# Interface chemistry of a minibinder against a DUF7660 domain-containing protein

Target, a DUF7660 domain-containing protein from Paenibacillaceae: MNIYEELAEVDGRDGFIEFVHRLTKDLEENGEEWANVTLKDYLLGIASWVEDGVHERDEQNGRMPGASVPRRADVEWERLAFLLFAAGRYE

Starting minibinder, 85 residues: SPIIEAILEESRKDPKGFINALHDALDVVLSSPPSEVDAAEELLRRLQENFAAHVRAGGVSAKFVRRSELLLRLIAVVIKKKRRQ

Co-folded model of the target and the binder:
């Protein structure tokens, strides 16, 4: 199964943890396909993805709240920030 | 669906609008039930047509092409999973 198909199958906490391990293996084996290979570039990639994401555009596009896209308040940005911060320090 | 039509309208605007529409489409497809997989496939097909139109019109960056191809591929694998369900 290629990593794109593995990503689509991620489910729950254990699936997420397994997929993170799969990402490290993919970097080792298929690193040439990665655009962002330094820690700095990877973090900037996260910021760019979020900046381009649905959250900021819901208000501009008149999307129906709650239909198929999380509301702005439904995304747990604080928890994501804790995760990203801790990952650099958690041995 | 009004959500799909709004996404497609945005996808025909400028390249930034197209990228934002691809993000919206990914979220819609991730959240949609397997019973709506045919509509999701049609959405993907229309987005692929609009991608080609942006490339033909010119003035798009390599970054735009790479981001678009990534998002289109992600949408496609989610649809493939939903069709198997």
């Amino acid at each position: 199964m290629n990593i794109y198909e593995e990503l689509a199958e991620v489910d729950g906490r254990d699936g997420f943890i397994e997929f993170v391990h799969r990402l490290t293996k993919d970097l080792e084996e298929n690193g040439e396909e990665w655009a962002n290979v330094t820690l700095k570039d990877y973090l900037l990639g996260i910021a760019s993805w979020v900046e381009d994401g649905v959250h900021e555009r819901d208000e501009q596009n008149g999307r129906m709240p709650g239909a198929s896209v999380p509301r702005r308040a439904d995304v747990e940005w604080e928890r994501l920030a804790f995760l990203l911060f801790a990952a650099g320090r958690y041995e | 669906s009004p959500i799909i039509e709004a996404i497609l309208e945005e996808s025909r605007k400028d390249p930034k609008g197209f990228i934002n529409a691809l993000h919206d489409a990914l979220d819609v497809v991730l959240s949609s039930p397997p019973s709506e997989v045919d509509a999701a496939e049609e959405l993907l097909r229309r987005l692929q047509e609009n991608f080609a139109a942006h490339v033909r019109a010119g003035g798009v960056s390599a970054k735009f092409v790479r981001r678009s191809e990534l998002l289109l591929r992600l949408i496609a694998v989610v649809i493939k999973k939903k069709r198997r369900q």

The site joins two target patches: Tyr4, Glu5, Ala8 and Glu9 on one helix, and Trp49, Asp52 and Gly53 around the end of another. Binder helix 4 covers the first, with Lys80 and Arg84 forming salt bridges to the two glutamates. At the second, binder His23, Leu26, Leu71 and Leu74 surround the tryptophan, while binder Ile19 and Arg67 meet the aspartate.

All structures and binding outcomes here are computed, not measured. Each candidate carries edits to the best binder so far, called the parent sequence.

## Helices 2 and 4 at the aromatic patches

Candidate 1, p.Asn20Arg + p.His23Phe, likely leaves binding about unchanged according to the model, and the parent sequence stays. Like histidine, Phe23 lies against target Trp49, Asp52 and Gly53, suggesting that either flat ring fits. Binder position 20 trades a glancing contact with target Asp52 for one with Glu56. The pose shifts, and binder Ile19 leaves target Asp52.

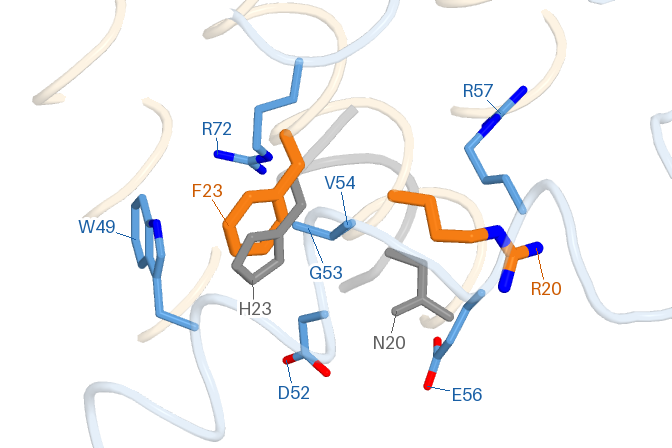
Edits p.His23Phe + p.Asn20Arg, with old side chains in gray, new ones in orange and target residues, including Trp49, Asp52 and Glu56, in blue. Dashes in these pictures mark polar contacts in a single prediction; the text follows the consensus of the predictions, so the two can differ.

Candidate 2, p.Arg73Tyr + p.Val77Ser, is judged far worse than the parent sequence in predicted binding. Both original side chains rest on target Tyr4, and Val77 also reaches target Ala8. No reliable pose emerges, though a small, polar serine plausibly covers this nonpolar surface poorly.

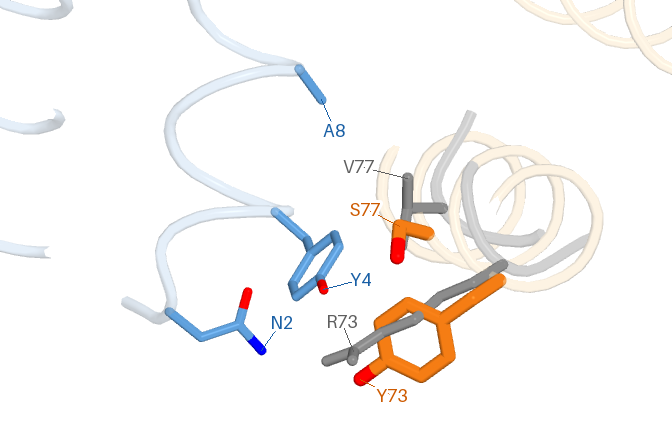
Edits p.Val77Ser + p.Arg73Tyr with target Asn2, Tyr4 and Ala8.

Candidate 3, bearing p.His23Val + p.Asp27Phe + p.Arg67Gly, is predicted to engage the target far less tightly than the parent sequence. Asp27 has no steady partner, but the other edits remove the ring beside target Trp49 and the salt bridge to target Asp52. Either loss could matter, and the new placement is uncertain.

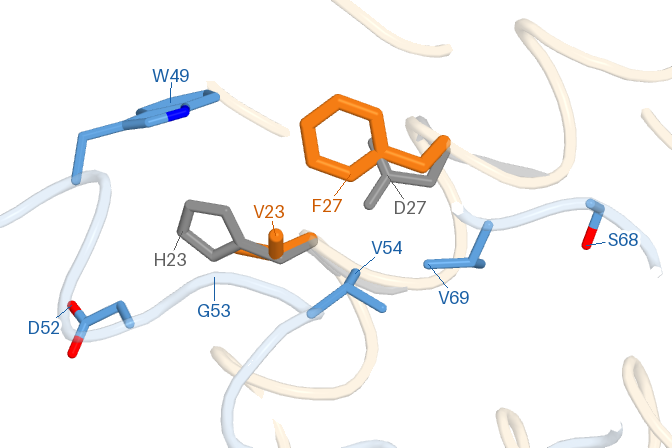
Edits p.His23Val + p.Asp27Phe, overlaid on the parent pose, with target Trp49, Asp52 and Gly53.

Candidate 4, p.Ala21Glu + p.His23Lys + p.Val28Gln, performs far worse against the target than the parent sequence in the prediction. Of the replaced residues, only His23 holds steady target contacts. A flexible lysine may substitute poorly for a ring against target Trp49, although the modelled complex is too uncertain to show this.

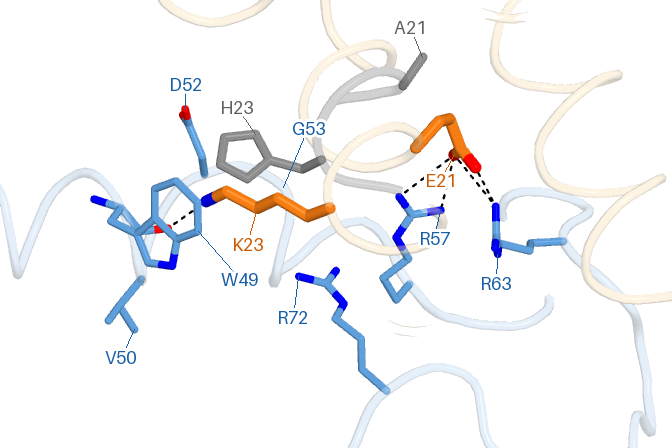
Edits p.His23Lys + p.Ala21Glu with target Trp49, Asp52 and Gly53.

Candidate 5, p.Asp24Glu + p.Leu70Phe + p.Leu71Pro, likely diminishes binding, the model says. In the parent sequence, Asp24 grazes target Arg57, Leu70 meets target Tyr4 and Leu71 meets target Trp49. The new contacts are unresolved, but proline lacks a backbone amide hydrogen and may distort helix 4 at this position.

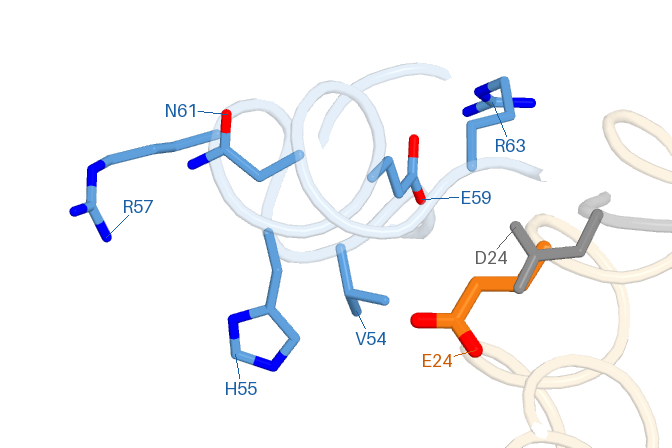
Edit p.Asp24Glu with target His55, Arg57 and Glu59.

Candidate 6, p.Leu26Phe + p.Val28Asn, is rated far below the parent sequence in computed binding. Leu26 sits against target Trp49, whereas Val28 has no lasting target contact. Phenylalanine might crowd the tryptophan, or asparagine might weaken helix 2, but there is no dependable pose to inspect.

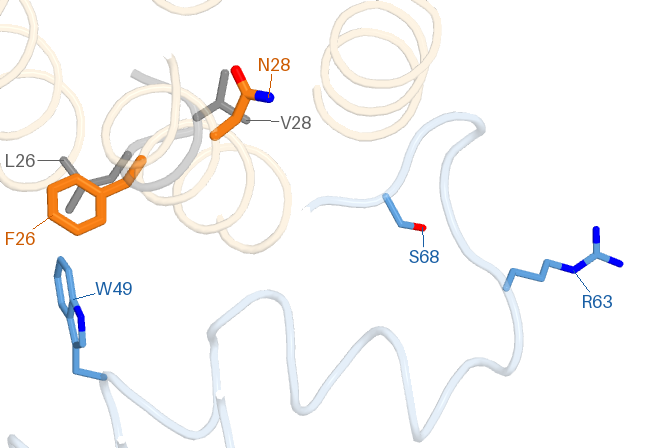
Edits p.Leu26Phe + p.Val28Asn with target Trp49, Arg63 and Ser68.

Candidate 7, bearing p.Arg67Asn + p.Leu71Trp + p.Val78Phe, is expected to hold the target less tightly than the parent sequence. Neutral asparagine cannot keep the salt bridge to target Asp52, and tryptophan may be too bulky where leucine meets target Trp49. Val78 has no steady contact to lose. The variant cannot be placed reliably.

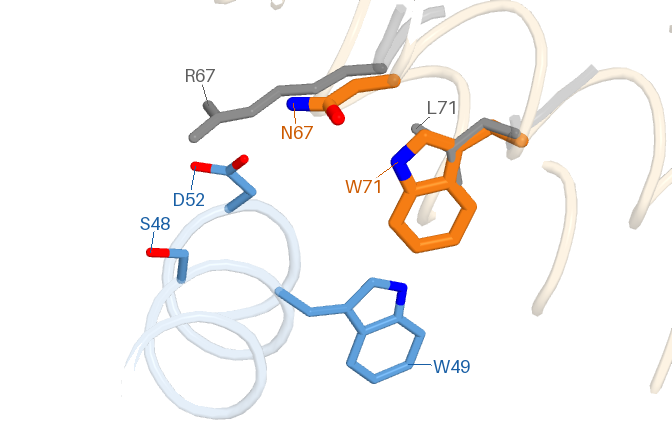
Edits p.Leu71Trp + p.Arg67Asn with target Ser48, Trp49 and Asp52.

## Helix 1 and the helix 2 and 4 face

Candidate 8, p.Glu10Trp + p.Ser31Glu, is predicted to outperform the parent sequence, and both edits are carried forward. Glu10 has no steady partner, whereas Trp10, in a shifted pose, lies against target Gln60 and hydrogen bonds to it. Binder position 31 stays uninvolved. The large indole plausibly extends the interface, though neither edit is tested alone.

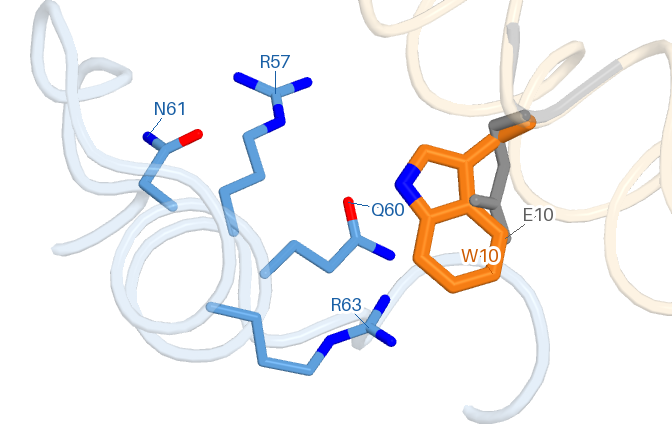
Edit p.Glu10Trp with target Arg57, Gln60, Asn61 and Arg63.

Candidate 9, p.His23Asp + p.Val77Tyr + p.Lys80Arg, likely diminishes binding greatly, according to the model. Aspartate would bring negative charge beside target Asp52, and tyrosine may overfill the space valine occupies against target Tyr4, Glu5 and Ala8. Arginine retains the charge that pairs with target Glu5. Without a trustworthy pose, the cause remains open.

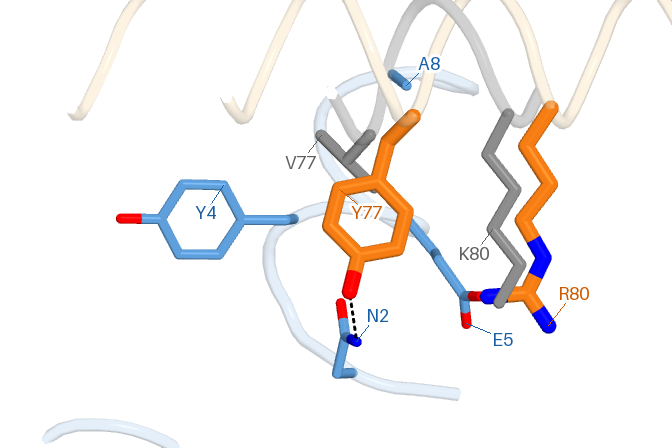
Edits p.Val77Tyr + p.Lys80Arg with target Tyr4, Glu5 and Ala8.

Candidate 10, p.Arg73Tyr + p.Lys80Tyr, is judged far worse than the parent sequence in modelled binding. It replaces the arginine lying on target Tyr4 and the lysine paired with target Glu5. Its placement is uncertain, but removing positive charges near an acidic helix is a plausible cost.

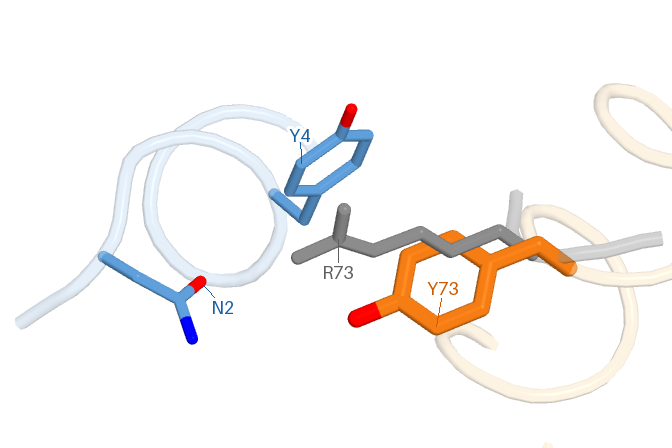
Edit p.Arg73Tyr with target Asn2 and Tyr4.

Candidate 11, bearing p.Asn20Arg + p.Val77Leu, is predicted to engage far less tightly than the parent sequence. Where Asn20 only brushes target Asp52, Arg20 packs and hydrogen bonds with target His55, but approaches the like charge of target Arg63. Leu77 keeps target Tyr4 and Ala8 but loses Glu5. Binder Asp24 also loses a salt bridge to target Arg57, and binder Lys81 leaves target Glu9.

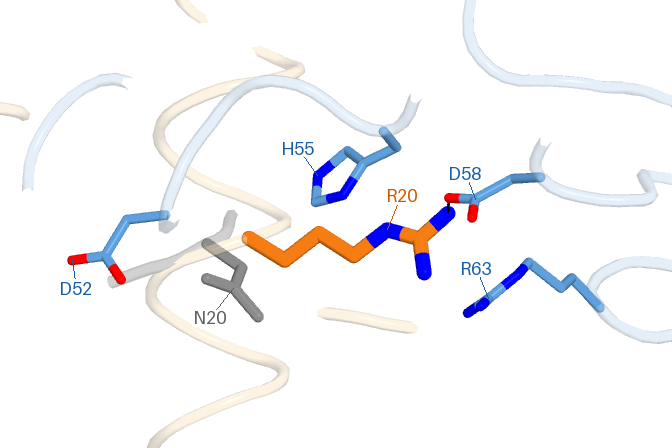
Edit p.Asn20Arg with target Asp52, His55 and Arg63.

Candidate 12, p.Trp10Ala + p.Val77Leu, performs far worse than the parent sequence in the prediction. Alanine gives up the contacts with target Gln60, and Leu77 again misses target Glu5. As the pose moves, binder Leu70 and Lys81 part from target Tyr4 and Glu9, respectively. The repeated losses suggest that leucine fits position 77 poorly, though it is never the sole edit.

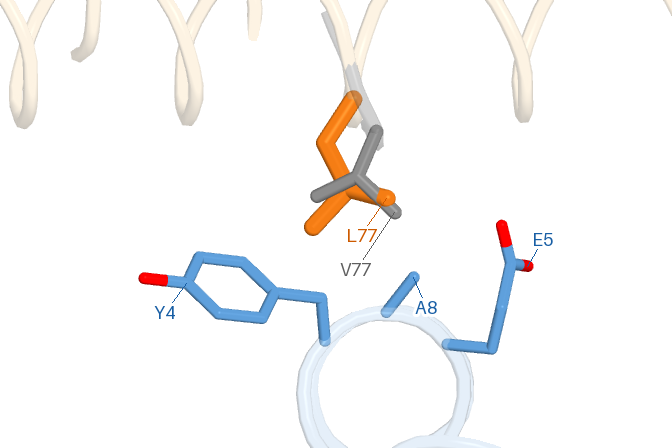
Edit p.Val77Leu with target Tyr4, Glu5 and Ala8.

Candidate 13, p.Glu9Ser + p.His23Phe + p.Ala76Pro, likely weakens binding in the model. Binder position 9 still skims target Met64, Phe23 keeps the histidine's partners, and position 76 remains without steady contact. Binder Ile3 gains target Val69, but binder Asp24 loses target Arg57 and binder Leu74 loses target Trp49. These indirect losses may explain the decline.

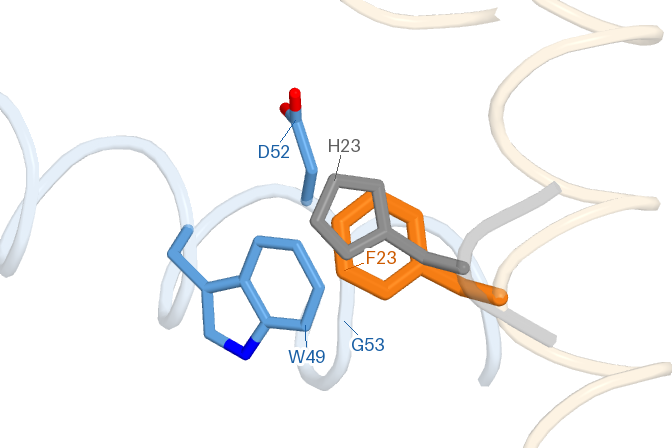
Edit p.His23Phe with target Trp49, Asp52 and Gly53.

Candidate 14, p.Asn20His + p.His23Lys + p.Lys81Ile, is rated far below the parent sequence in predicted binding. Asn20 has little contact to lose, but the ring against target Trp49 disappears again. So does the lysine that lies along target Ala8 and Glu9 and hydrogen bonds to the Ala8 backbone. No reliable pose shows what replaces them.

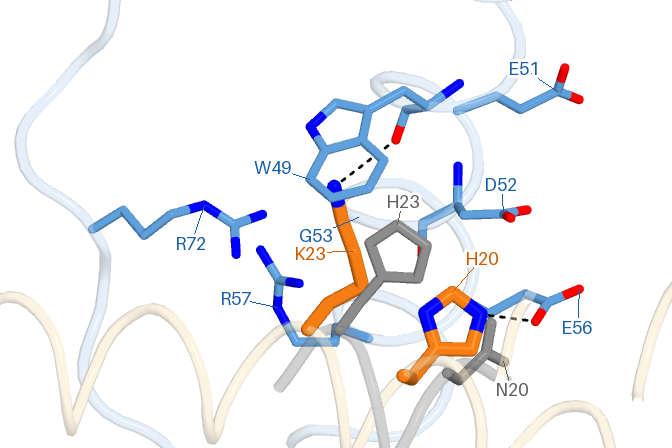
Edits p.His23Lys + p.Asn20His with target Trp49, Asp52 and Gly53.

## The end of helix 4 and the rim of helix 2

Candidate 15, bearing p.Asp27Gly + p.Val77Pro + p.Lys81His, is predicted to engage more tightly and becomes the parent sequence. Pro77 keeps target Tyr4 and Glu5, and His81 keeps target Glu9. Both release target Ala8, which binder Val78 takes up in a shifted pose. Gly27 drops a faint contact with target Arg72. Proline usually strains helices, but here its compact ring may help reseat helix 4, although the gain belongs to the edits jointly.

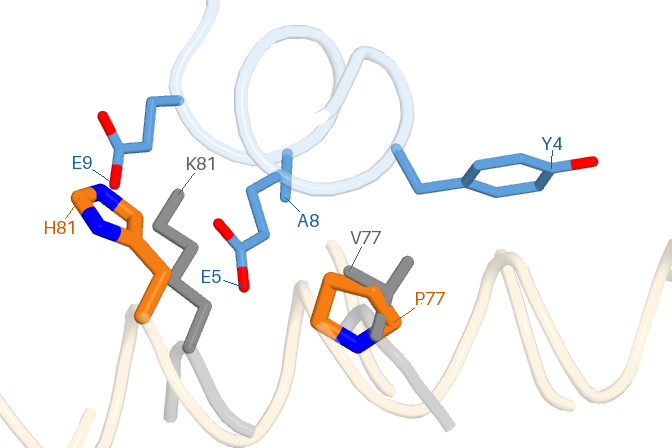
Edits p.Val77Pro + p.Lys81His with target Tyr4, Glu5, Ala8 and Glu9.

Candidate 16, p.Asn20Arg + p.Gly27Asp + p.Ala53Asp, is predicted to perform on par with the parent sequence, which is retained. The pose shifts, and binder position 20 exchanges packing against target His55 for a marginal touch on Asp52. Neither new aspartate finds a steady partner. The tie suggests that glycine is not essential at binder position 27.

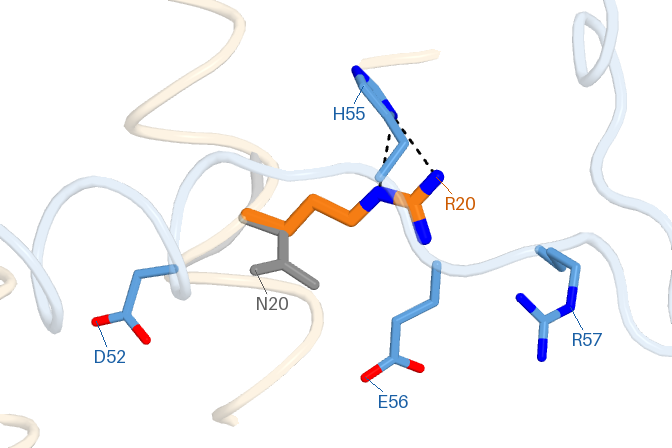
Edit p.Asn20Arg with target Asp52, His55, Glu56 and Arg57.

Candidate 17, p.Arg12Thr + p.Gly17Ser + p.Asp24Gly, likely enhances binding according to the model, and all three edits are kept. Binder positions 12 and 17 have no steady target contact before or after, while Gly24 gives up the aspartate's packing and hydrogen bond with target His55. The pose shifts, but the contacts do not explain the gain.

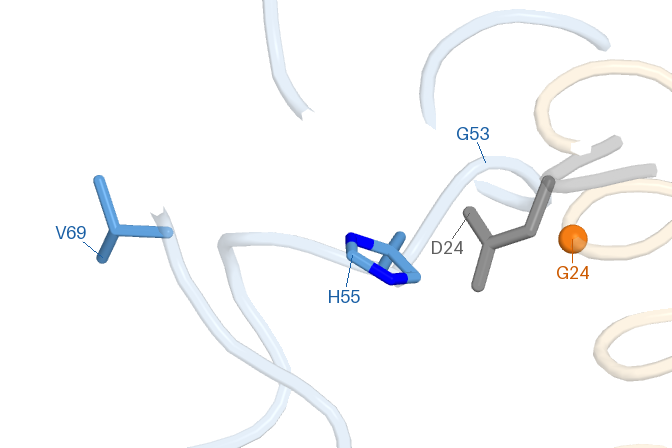
Edit p.Asp24Gly with target Gly53, His55 and Val69.

## The complete interface

Candidate 17 is the best design overall, with a confidently modelled interface and far better predicted binding than the start. It carries p.Glu10Trp + p.Arg12Thr + p.Gly17Ser + p.Asp24Gly + p.Asp27Gly + p.Ser31Glu + p.Val77Pro + p.Lys81His.

Final sequence: SPIIEAILEWSTKDPKSFINALHGALGVVLESPPSEVDAAEELLRRLQENFAAHVRAGGVSAKFVRRSELLLRLIAPVIKHKRRQ

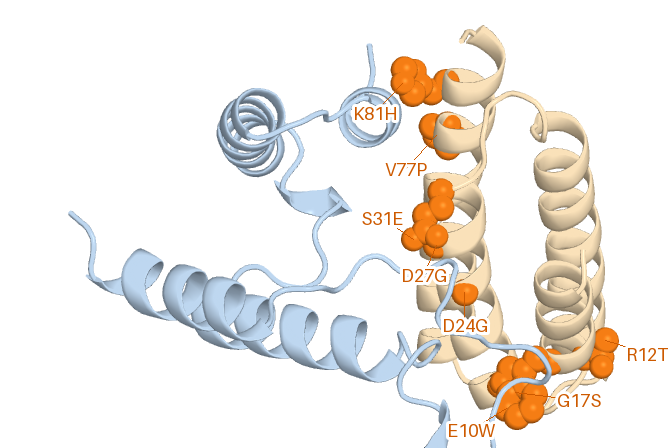
The whole final complex, with the target in pale blue, the binder in pale orange and side chains that differ from the start as orange spheres.

The predictions favor close packing around the target's two central aromatic residues. Target Trp49 takes a flat ring, binder His23, and leucines at binder positions 26, 71 and 74. Target Tyr4 takes binder Leu74, compact Pro77 and hydrogen-bonding Arg73, while nonpolar binder Val78 covers nearby target Ala8. At the edge, bulky binder Trp10 now rests on the target loop at Arg63, Met64 and Pro65.

They also favor positive charge opposite the acids: binder Arg67, Lys80 and Arg84 pair with target Asp52, Glu5 and Glu9, respectively, with binder Ile19 and His81 packing alongside. Because every candidate combines edits, the cautions are inferences. On the binder, the predictions argue against removing the charges at 67, 73 or 80, placing valine, lysine or aspartate at 23, enlarging the leucines at 26 or 71, and using serine, leucine or tyrosine at 77. Proline is accepted at 77, but at 71 and 76 it accompanies weaker predicted binding.